# Substitutions in a minibinder against a DUF1829 domain-containing protein

The starting design was a 67-residue helical minibinder that rested its second, third and fourth helices against a DUF1829 domain-containing protein.

Target sequence: MLAVNDLFYLASPMVSSLFLEDVVAWLDENGIRYTPNVKFTGKSGYDHLFDFVIPKSKKRPERILQAINRPSRDEAGATAFAWIDTREVRASDSRAYALPNDSERLVSSSVMDALNSYEVYPILWSKRQEAVEELVV

Starting design: SLPEFAERFLDEERVSPEDREVFRMALSVLVRNHFAAGGTRADAERPASKLSFARSLLAFAKDYRAN

Computed backbone of the complex, before any changes:
Amino acid sequence: MLAVNDLFYLASPMVSSLFLEDVVAWLDENGIRYTPNVKFTGKSGYDHLFDFVIPKSKKRPERILQAINRPSRDEAGATAFAWIDTREVRASDSRAYALPNDSERLVSSSVMDALNSYEVYPILWSKRQEAVEELVV
Amino acid sequence: SLPEFAERFLDEERVSPEDREVFRMALSVLVRNHFAAGGTRADAERPASKLSFARSLLAFAKDYRAN
């Protein structure tokens, strides 16, 4: 198990990094302000790394945004736990979003339902422009 | 290590095979995603309280499997 995970580690960061670059370019192009690679210690004591935190503004609460390059029920579950564990130590109005990459294949309803069930609101990459108004302020 | 602690925890709590599977998968992905985000192995495997973390993750795993 650990040896297999170690062998695949190098491939995963490279693919994730390319999608993350696309997300950064999109955020920048639309004037969305963010802090990348933010660490929060969750209620459990586990340190969670989040891809982007969009600061609270006069009109919108703090928004945490996670890119999911290869959406799966396992990735949705890990993201959901990270949010549930973190939301207990953030402002009560903080919100979480996922950005599942649907450019190469559809994201299953099971994955979308899991994210919504834990209030990690999904923004499909193909429909990202619909979310700009929520994120830009 | 956190994986060794987690296995002892699951044994002591007599967690069902099905809930163990979700627990292990969530732990594995959580750690892997930490590395993908540029975190260190030490940070990923050293929560402030291993027991508090394991209890939280187990509660989540049971809820997630039922969902």
């Amino acid at each position: 198990m650990l040896a297999v995970n170690d062998l695949f580690y190098l491939a995963s960061p490279m693919v994730s990094s390319l999608f993350l670059e696309d997300v950064v370019a999109w955020l920048d192009e639309n004037g969305i302000r963010y802090t990348p690679n933010v660490k929060f210690t969750g209620k459990s004591g586990y340190d969670h790394l989040f891809d982007f935190v969009i600061p609270k503004s006069k009109k919108r609460p703090e928004r945490i945004l996670q890119a999911i390059n290869r959406p799966s029920r396992d990735e949705a579950g890990a993201t959901a736990f990270a949010w549930i564990d973190t939301r207990e130590v953030r402002a009560s109005d903080s919100r979480a979003y996922a950005l599942p990459n649907d450019s190469e294949r559809l994201v299953s309803s099971s994955v979308m339902d899991a994210l919504n069930s834990y209030e990690v609101y999904p923004i499909l990459w193909s429909k990202r422009q619909e979310a700009v108004e929520e994120l830009v302020v | 290590s956190l994986p060794e602690f987690a296995e002892r925890f699951l044994d002591e709590e007599r967690v069902s095979p099905e809930d163990r599977e979700v627990f292990r998968m969530a732990l594995s992905v959580l750690v892997r995603n930490h590395f993908a985000a540029g975190g260190t192995r030490a940070d990923a495997e050293r929560p402030a309280s291993k027991l508090s973390f394991a209890r939280s993750l187990l509660a989540f795993a049971k809820d997630y499997r039922a969902n």

Binder helix 2 ran from target Asp74, Glu75 and Ala78 across to target Leu49 on a strand, with binder Arg32 and Asn33 making polar contacts to Glu75. Helix 3 met target Gly45 and Tyr46. On helix 4, Phe53, Ser56, Leu57 and Phe60 gathered around target Phe81, while binder Asp63 and Tyr64 reached target Tyr118.

All structures and binding changes described here were computed, not measured. Each mutant was made from the best design so far and compared with it.

## Helix 4 and the target's aromatic side chains

Phe60 to Gln, combined with Tyr64 to Gln, was predicted to weaken binding greatly. Binder Phe60 had covered target Gly77, Ala80, Phe81 and Tyr118. One turn further along helix 4, Tyr64 had lain against target Arg73, Gly77, Ala114 and Tyr118 and hydrogen-bonded to the backbone of the first two. The mutant could not be placed reliably on the target. Glycine and alanine leave room on a helix surface for a broad ring, and flexible, polar glutamines probably filled that room poorly.

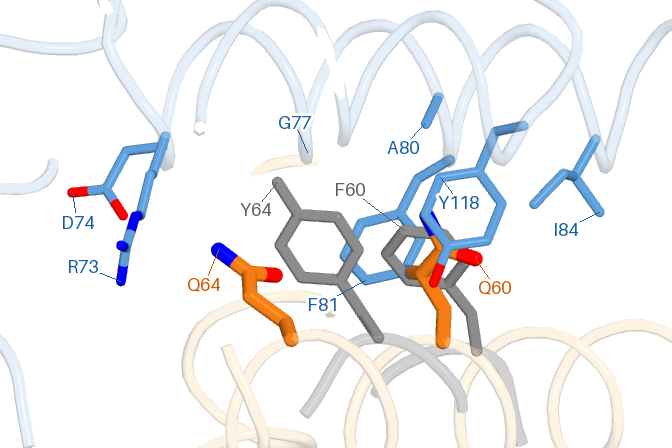
Phe60 to Gln and Tyr64 to Gln, with old side chains in gray, new ones in orange, and target residues including Arg73, Gly77, Phe81 and Tyr118 in blue. In every panel, a dashed line is a polar contact in that particular model; the discussion ignores those that don't recur across predictions.

His34 to Met left predicted binding essentially unchanged and was not kept. The histidine, on helix 2, had rested against target Leu49, whereas methionine only grazed target Tyr46 and Leu49. This suggested that the histidine's contact contributed little that methionine could not replace.

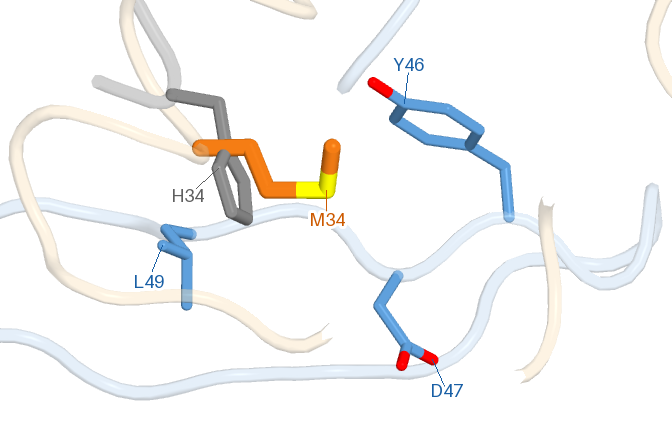
His34 to Met beside target Tyr46, Asp47 and Leu49.

The mutant carrying Ala44 to Phe and Phe53 to Leu ranked lower. On helix 3, the new phenylalanine turned a marginal contact with target Tyr46 into a full one, and binder His34 also gained packing and a hydrogen bond there. Leu53, on helix 4, still touched target Tyr46 and Phe81. These contacts did not explain the decline, although leucine may have fitted between the two rings less well than phenylalanine.

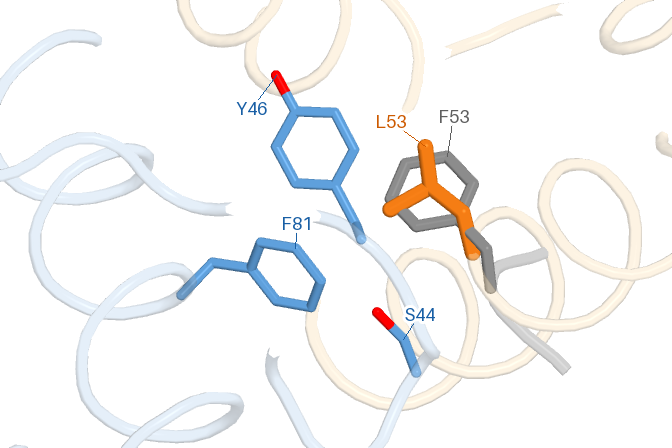
Phe53 to Leu with target Ser44, Tyr46 and Phe81.

Ala37 to Gly together with Phe60 to Arg was predicted to be very harmful. Ala37, on helix 2, had touched target Leu49, and no dependable arrangement of the mutant complex emerged. Glycine removes that methyl group and tends to loosen a helix, while arginine brings a charge to the largely nonpolar patch around target Phe81. Either could have contributed.

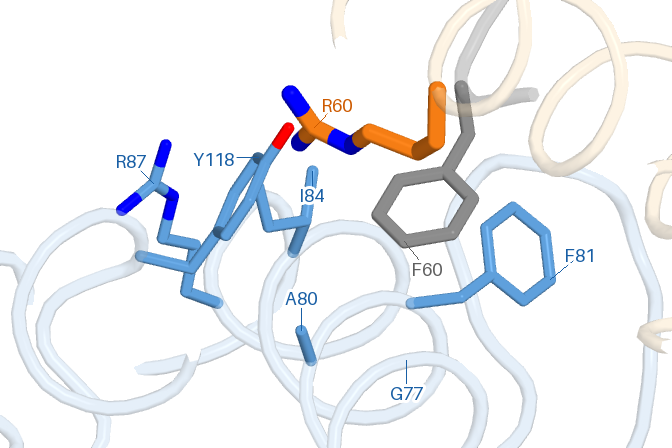
Phe60 to Arg, overlaid on the earlier design's pose, with target Gly77, Phe81, Ile84, Arg87 and Tyr118.

## Helix 2 and the margins of the interface

With Phe35 to Val, predicted binding was greatly improved, and this mutant became the best design so far. Neither side chain at this helix 2 position held a persistent contact with the target, so the contacts offered no explanation. The smaller residue may have relieved crowding or helped the binder's helices settle together.

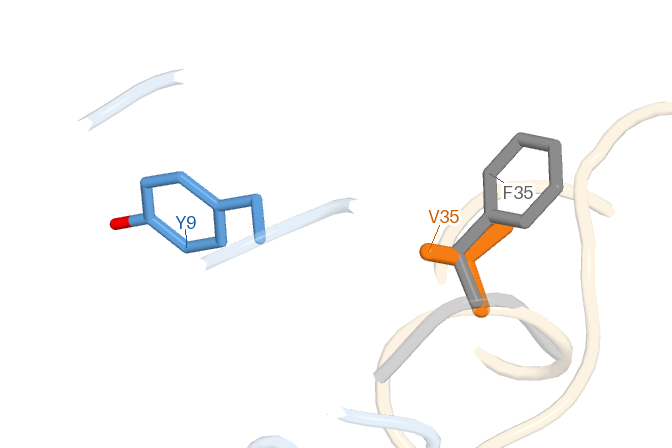
Phe35 to Val, shown with target Tyr9.

Asn33 to Ile with Tyr64 to Phe was predicted to be harmless but gave no advantage, and the pair was not retained. Binder position 33 exchanged its hydrogen bond to target Glu75 for glancing contacts with target Gln66, Glu75 and Ala78. Phe64 lost the hydroxyl's bonds to the target backbone but kept the ring's neighbors, and its own backbone bonded to target Arg73 and Tyr118. The lost side-chain hydrogen bonds appeared dispensable, at least in this combination.

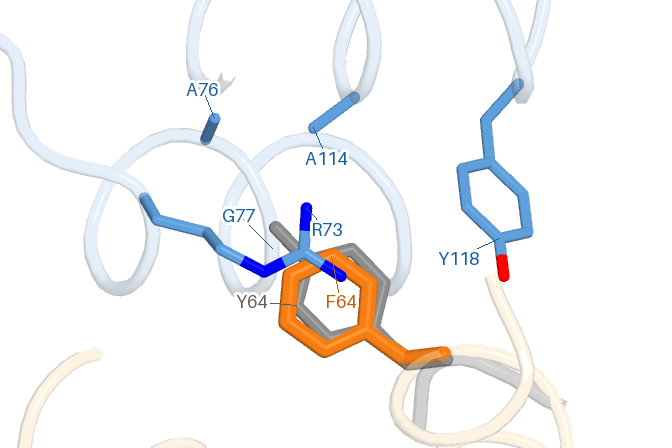
Tyr64 to Phe among target Arg73, Gly77, Ala114 and Tyr118.

Lys50 to Ser was predicted to weaken binding. The lysine, in the loop before helix 4, had no lasting target contact, and serine merely brushed target Ser44. Nearby, binder Ala48 gained contact with target Tyr46, as did binder Phe53 with target Ser44, but the hydrogen bond between the backbones of Ala48 and target Gly45 disappeared. The substitution may have acted indirectly, by altering the shape of the loop.

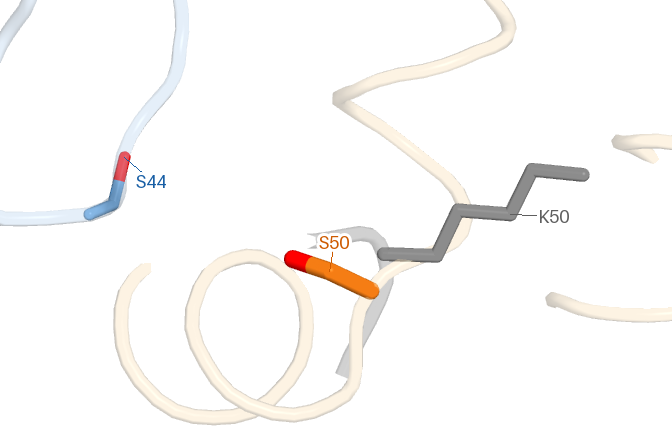
Lys50 to Ser near target Ser44.

## The surface around target Phe81

Leu57 to Val ranked far lower than the best design so far. The leucine had reached from helix 4 to target Phe81, and with valine the binder's position became uncertain. Valine is also hydrophobic, but it is shorter and branches next to the backbone, so it probably both fell short of the ring and suited the helix less well.

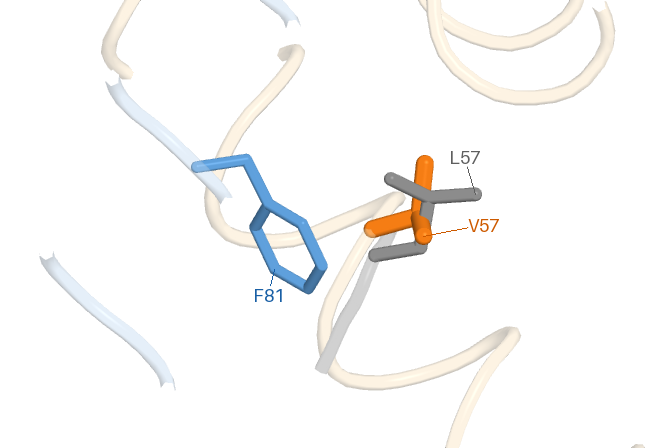
Leu57 to Val next to target Phe81.

Predicted binding was sharply reduced by Phe60 to Ser plus Tyr64 to Val. The two binder rings had spanned target Arg73, Gly77, Ala80, Phe81, Ile84, Ala114 and Tyr118. No trustworthy placement was found for the mutant. Since phenylalanine had been tolerated at position 64, the likelier cause was the loss of broad nonpolar surface at one or both sites, rather than the missing tyrosine hydroxyl.

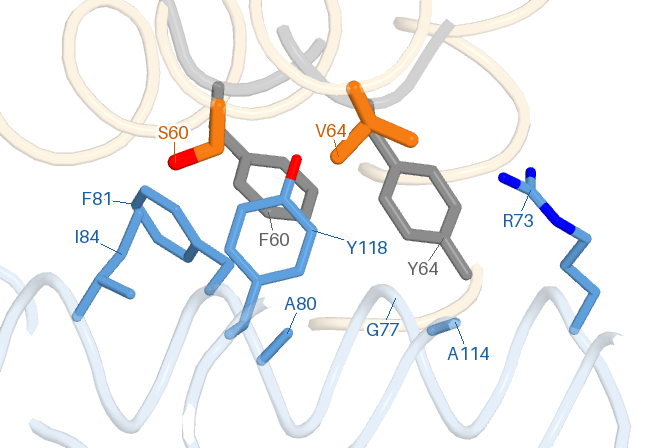
Phe60 to Ser and Tyr64 to Val, overlaid on the earlier design's pose, with target Arg73, Gly77, Phe81 and Tyr118.

Phe60 to Pro, on its own, was predicted to be highly damaging. The ring that had met target Phe81 and its neighbors was gone, and the modelled complex was too uncertain to interpret. Proline also lacks the amide hydrogen needed within a helix, so distortion of helix 4 may have compounded the lost packing.

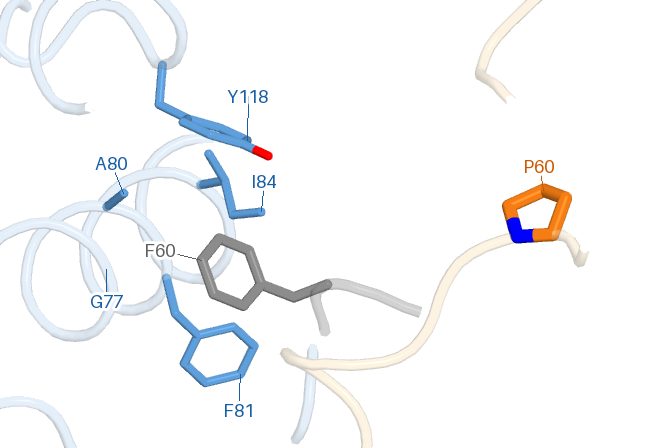
Phe60 to Pro, superimposed on the earlier design's pose, with target Gly77, Ala80, Phe81, Ile84 and Tyr118.

A mutant pairing Ala44 to Leu with Phe53 to Met ranked much lower. Leu44 leaned on target Tyr46, to which the alanine's backbone had hydrogen-bonded in the best design so far. Met53 kept contact with Tyr46 but lost target Phe81. The binder shifted, separating its Pro47 from Tyr46 and breaking the bond from its Ala48 to target Gly45. Both mutants lacking Phe53 thus fared poorly, consistent with a preference for a ring there, but both also enlarged position 44.

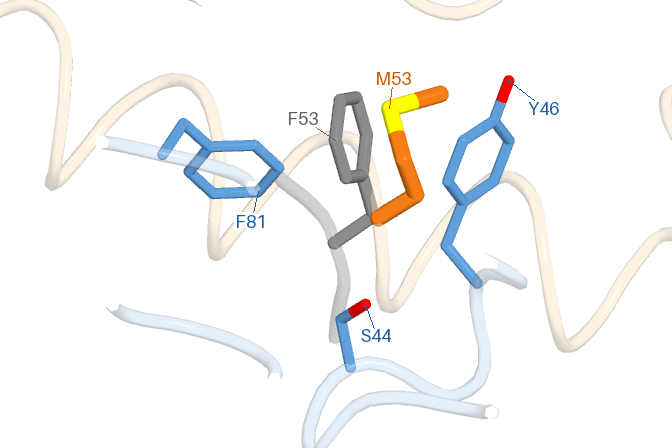
Phe53 to Met with target Ser44, Tyr46 and Phe81.

Val29 to Phe and Phe60 to Leu were together predicted to weaken binding severely. On helix 2, Phe29 touched target Asp74 and Ala78 instead of Glu75 and Ala78. Leu60 retained target Phe81, Ile84 and Tyr118 but no longer reached Gly77 or Ala80. The binder moved, and although its Ala26, His34 and Ala37 found new contacts, its Met25, Asn33 and His34 parted from target Asp74, Glu75 and Leu49, respectively. Extra bulk at position 29, incomplete filling at position 60, or both may have unseated it.

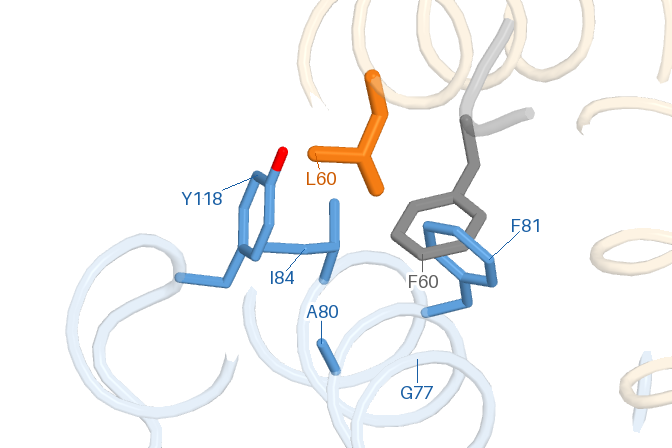
Phe60 to Leu with target Gly77, Ala80, Phe81, Ile84 and Tyr118.

## The target strand and the Tyr118 end of the site

His34 to Tyr combined with Tyr64 to Phe was predicted to strengthen binding, and both substitutions joined Val35 in the best design so far. His34 had by then been hydrogen-bonding to the backbone of target Asp47 as well as touching Leu49. Tyr34 gave up that bond and lay against both residues, while the backbone of binder Ala37 gained a bond to target Asn37. Phe64 again preserved the ring contacts. Its earlier neutral showing pointed toward the larger ring at position 34 as the source of the gain, though neither substitution was tested alone.

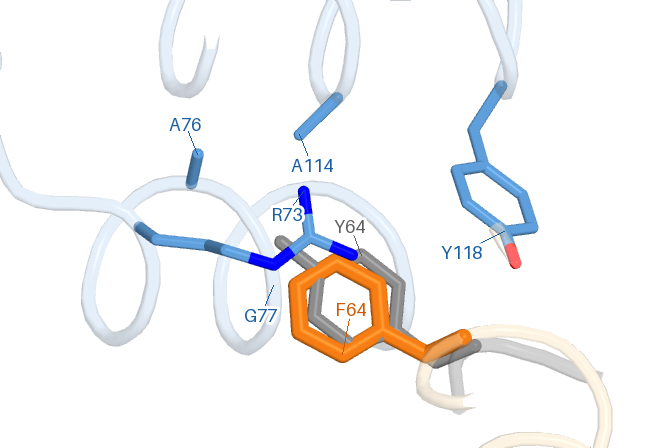
Tyr64 to Phe beside target Arg73, Ala76, Gly77, Ala114 and Tyr118.

Tyr34 to Phe ranked about level, so tyrosine stayed. Phenylalanine made the same contacts with target Asp47 and Leu49, implying that the ring mattered more than its hydroxyl.

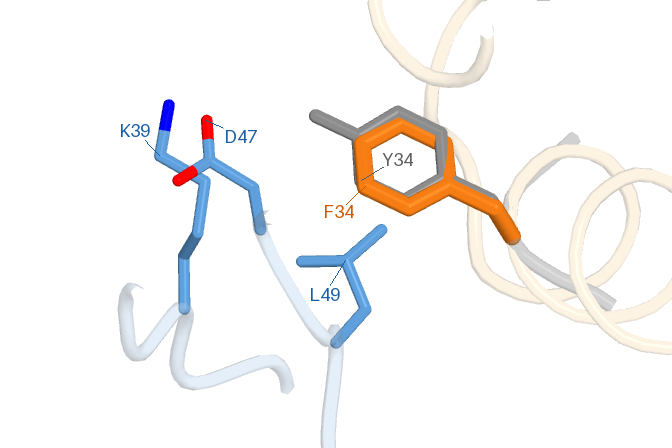
Tyr34 to Phe with target Lys39, Asp47 and Leu49.

Arg32 to Pro with Tyr34 to Glu greatly reduced predicted binding. Neither new residue held on to the target, so the salt bridge to target Glu75 and the ring contacts with target Asp47 and Leu49 were lost. Binder Asn33, Ala37 and Pro47 also lost interactions, although the backbone of binder Leu30 gained a hydrogen bond to target Tyr46. Proline probably disturbed helix 2, and glutamate may have been repelled by Asp47, so the salt bridge's own value remained unclear.

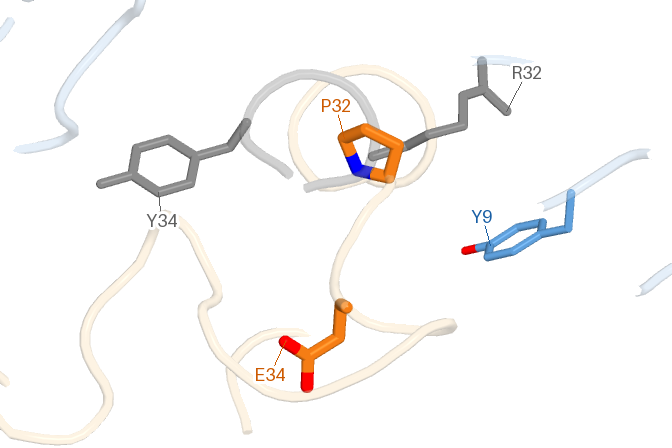
Arg32 to Pro and Tyr34 to Glu, with the old binder overlaid on the new pose and target Tyr9 drawn.

Ala26 to Leu with Pro47 to Gln was predicted to be helpful, and both were carried forward. On helix 2, Leu26 reached target Gly77, where alanine had made no consistent contact. On helix 3, Gln47 kept the contact with target Tyr46 and extended to target Asp47, hydrogen-bonding to its backbone. Binder Tyr34 also gained contact with Tyr46, while binder Phe64 lost target Ala114. The added nonpolar cover, the new hydrogen bond or both could have accounted for the improvement.

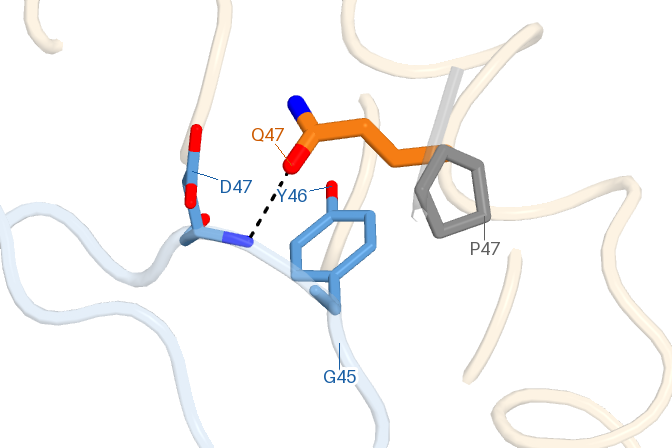
Pro47 to Gln alongside target Gly45, Tyr46 and Asp47.

Met25 to Asn with Asn67 to Gln made little difference to predicted binding and was not adopted. On helix 2, Asn25 only skimmed target Asp74, against which methionine had rested. At the binder's C terminus, Gln67 hydrogen-bonded to target Ser117 instead of Tyr118 and leaned on Tyr118, while binder Phe64 lost its packing there. These peripheral positions seemed tolerant, although opposing effects could have cancelled.

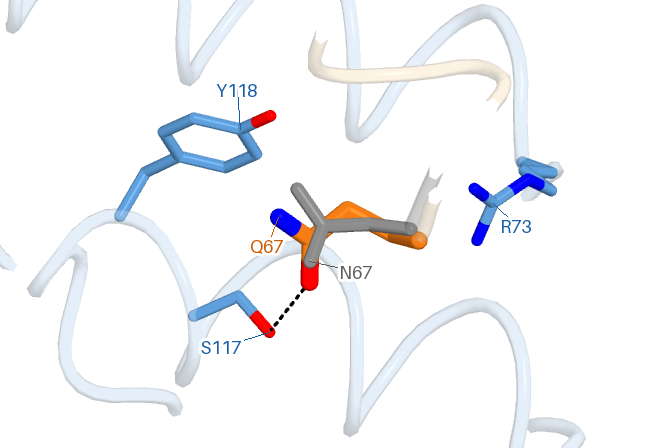
Asn67 to Gln with target Arg73, Ser117 and Tyr118.

## The whole interface

The best design overall carried Ala26 to Leu, His34 to Tyr, Phe35 to Val, Pro47 to Gln and Tyr64 to Phe. It ranked far higher than the start, and its interface was predicted with confidence.

Final design: SLPEFAERFLDEERVSPEDREVFRMLLSVLVRNYVAAGGTRADAERQASKLSFARSLLAFAKDFRAN

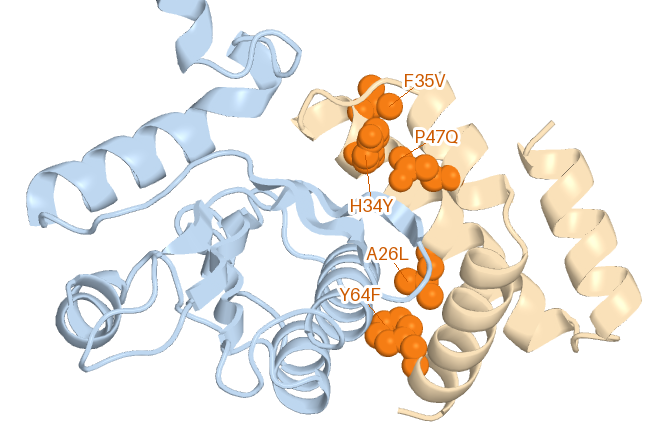
The final complex, with the target in pale blue, the binder in pale orange and side chains that differ from the start as orange spheres.

The predictions favored a binder that covered target Gly77, Phe81 and Tyr118 with large nonpolar side chains from helix 4. That meant leucine at position 57, phenylalanine at 60 and an aromatic ring at 64, with Phe53 bridging target Phe81 and Tyr46. Along the target strand they favored tyrosine or phenylalanine at binder position 34. Glutamine at 47, bonded to that strand's backbone, was favored jointly with leucine at 26 over target Gly77. Binder Arg32 and Asn33 supplied polar partners for target Glu75, though the latter appeared replaceable. Away from direct contact, valine was strongly preferred to phenylalanine at 35, and lysine was preferred to serine at 50.

The predictions argued against shortening Leu57 and against every replacement tried for Phe60. On evidence mostly from paired substitutions, they also disfavored proline within helices 2 and 4, an acidic residue at 34, added bulk at 29 or 44, and loss of the ring at 53.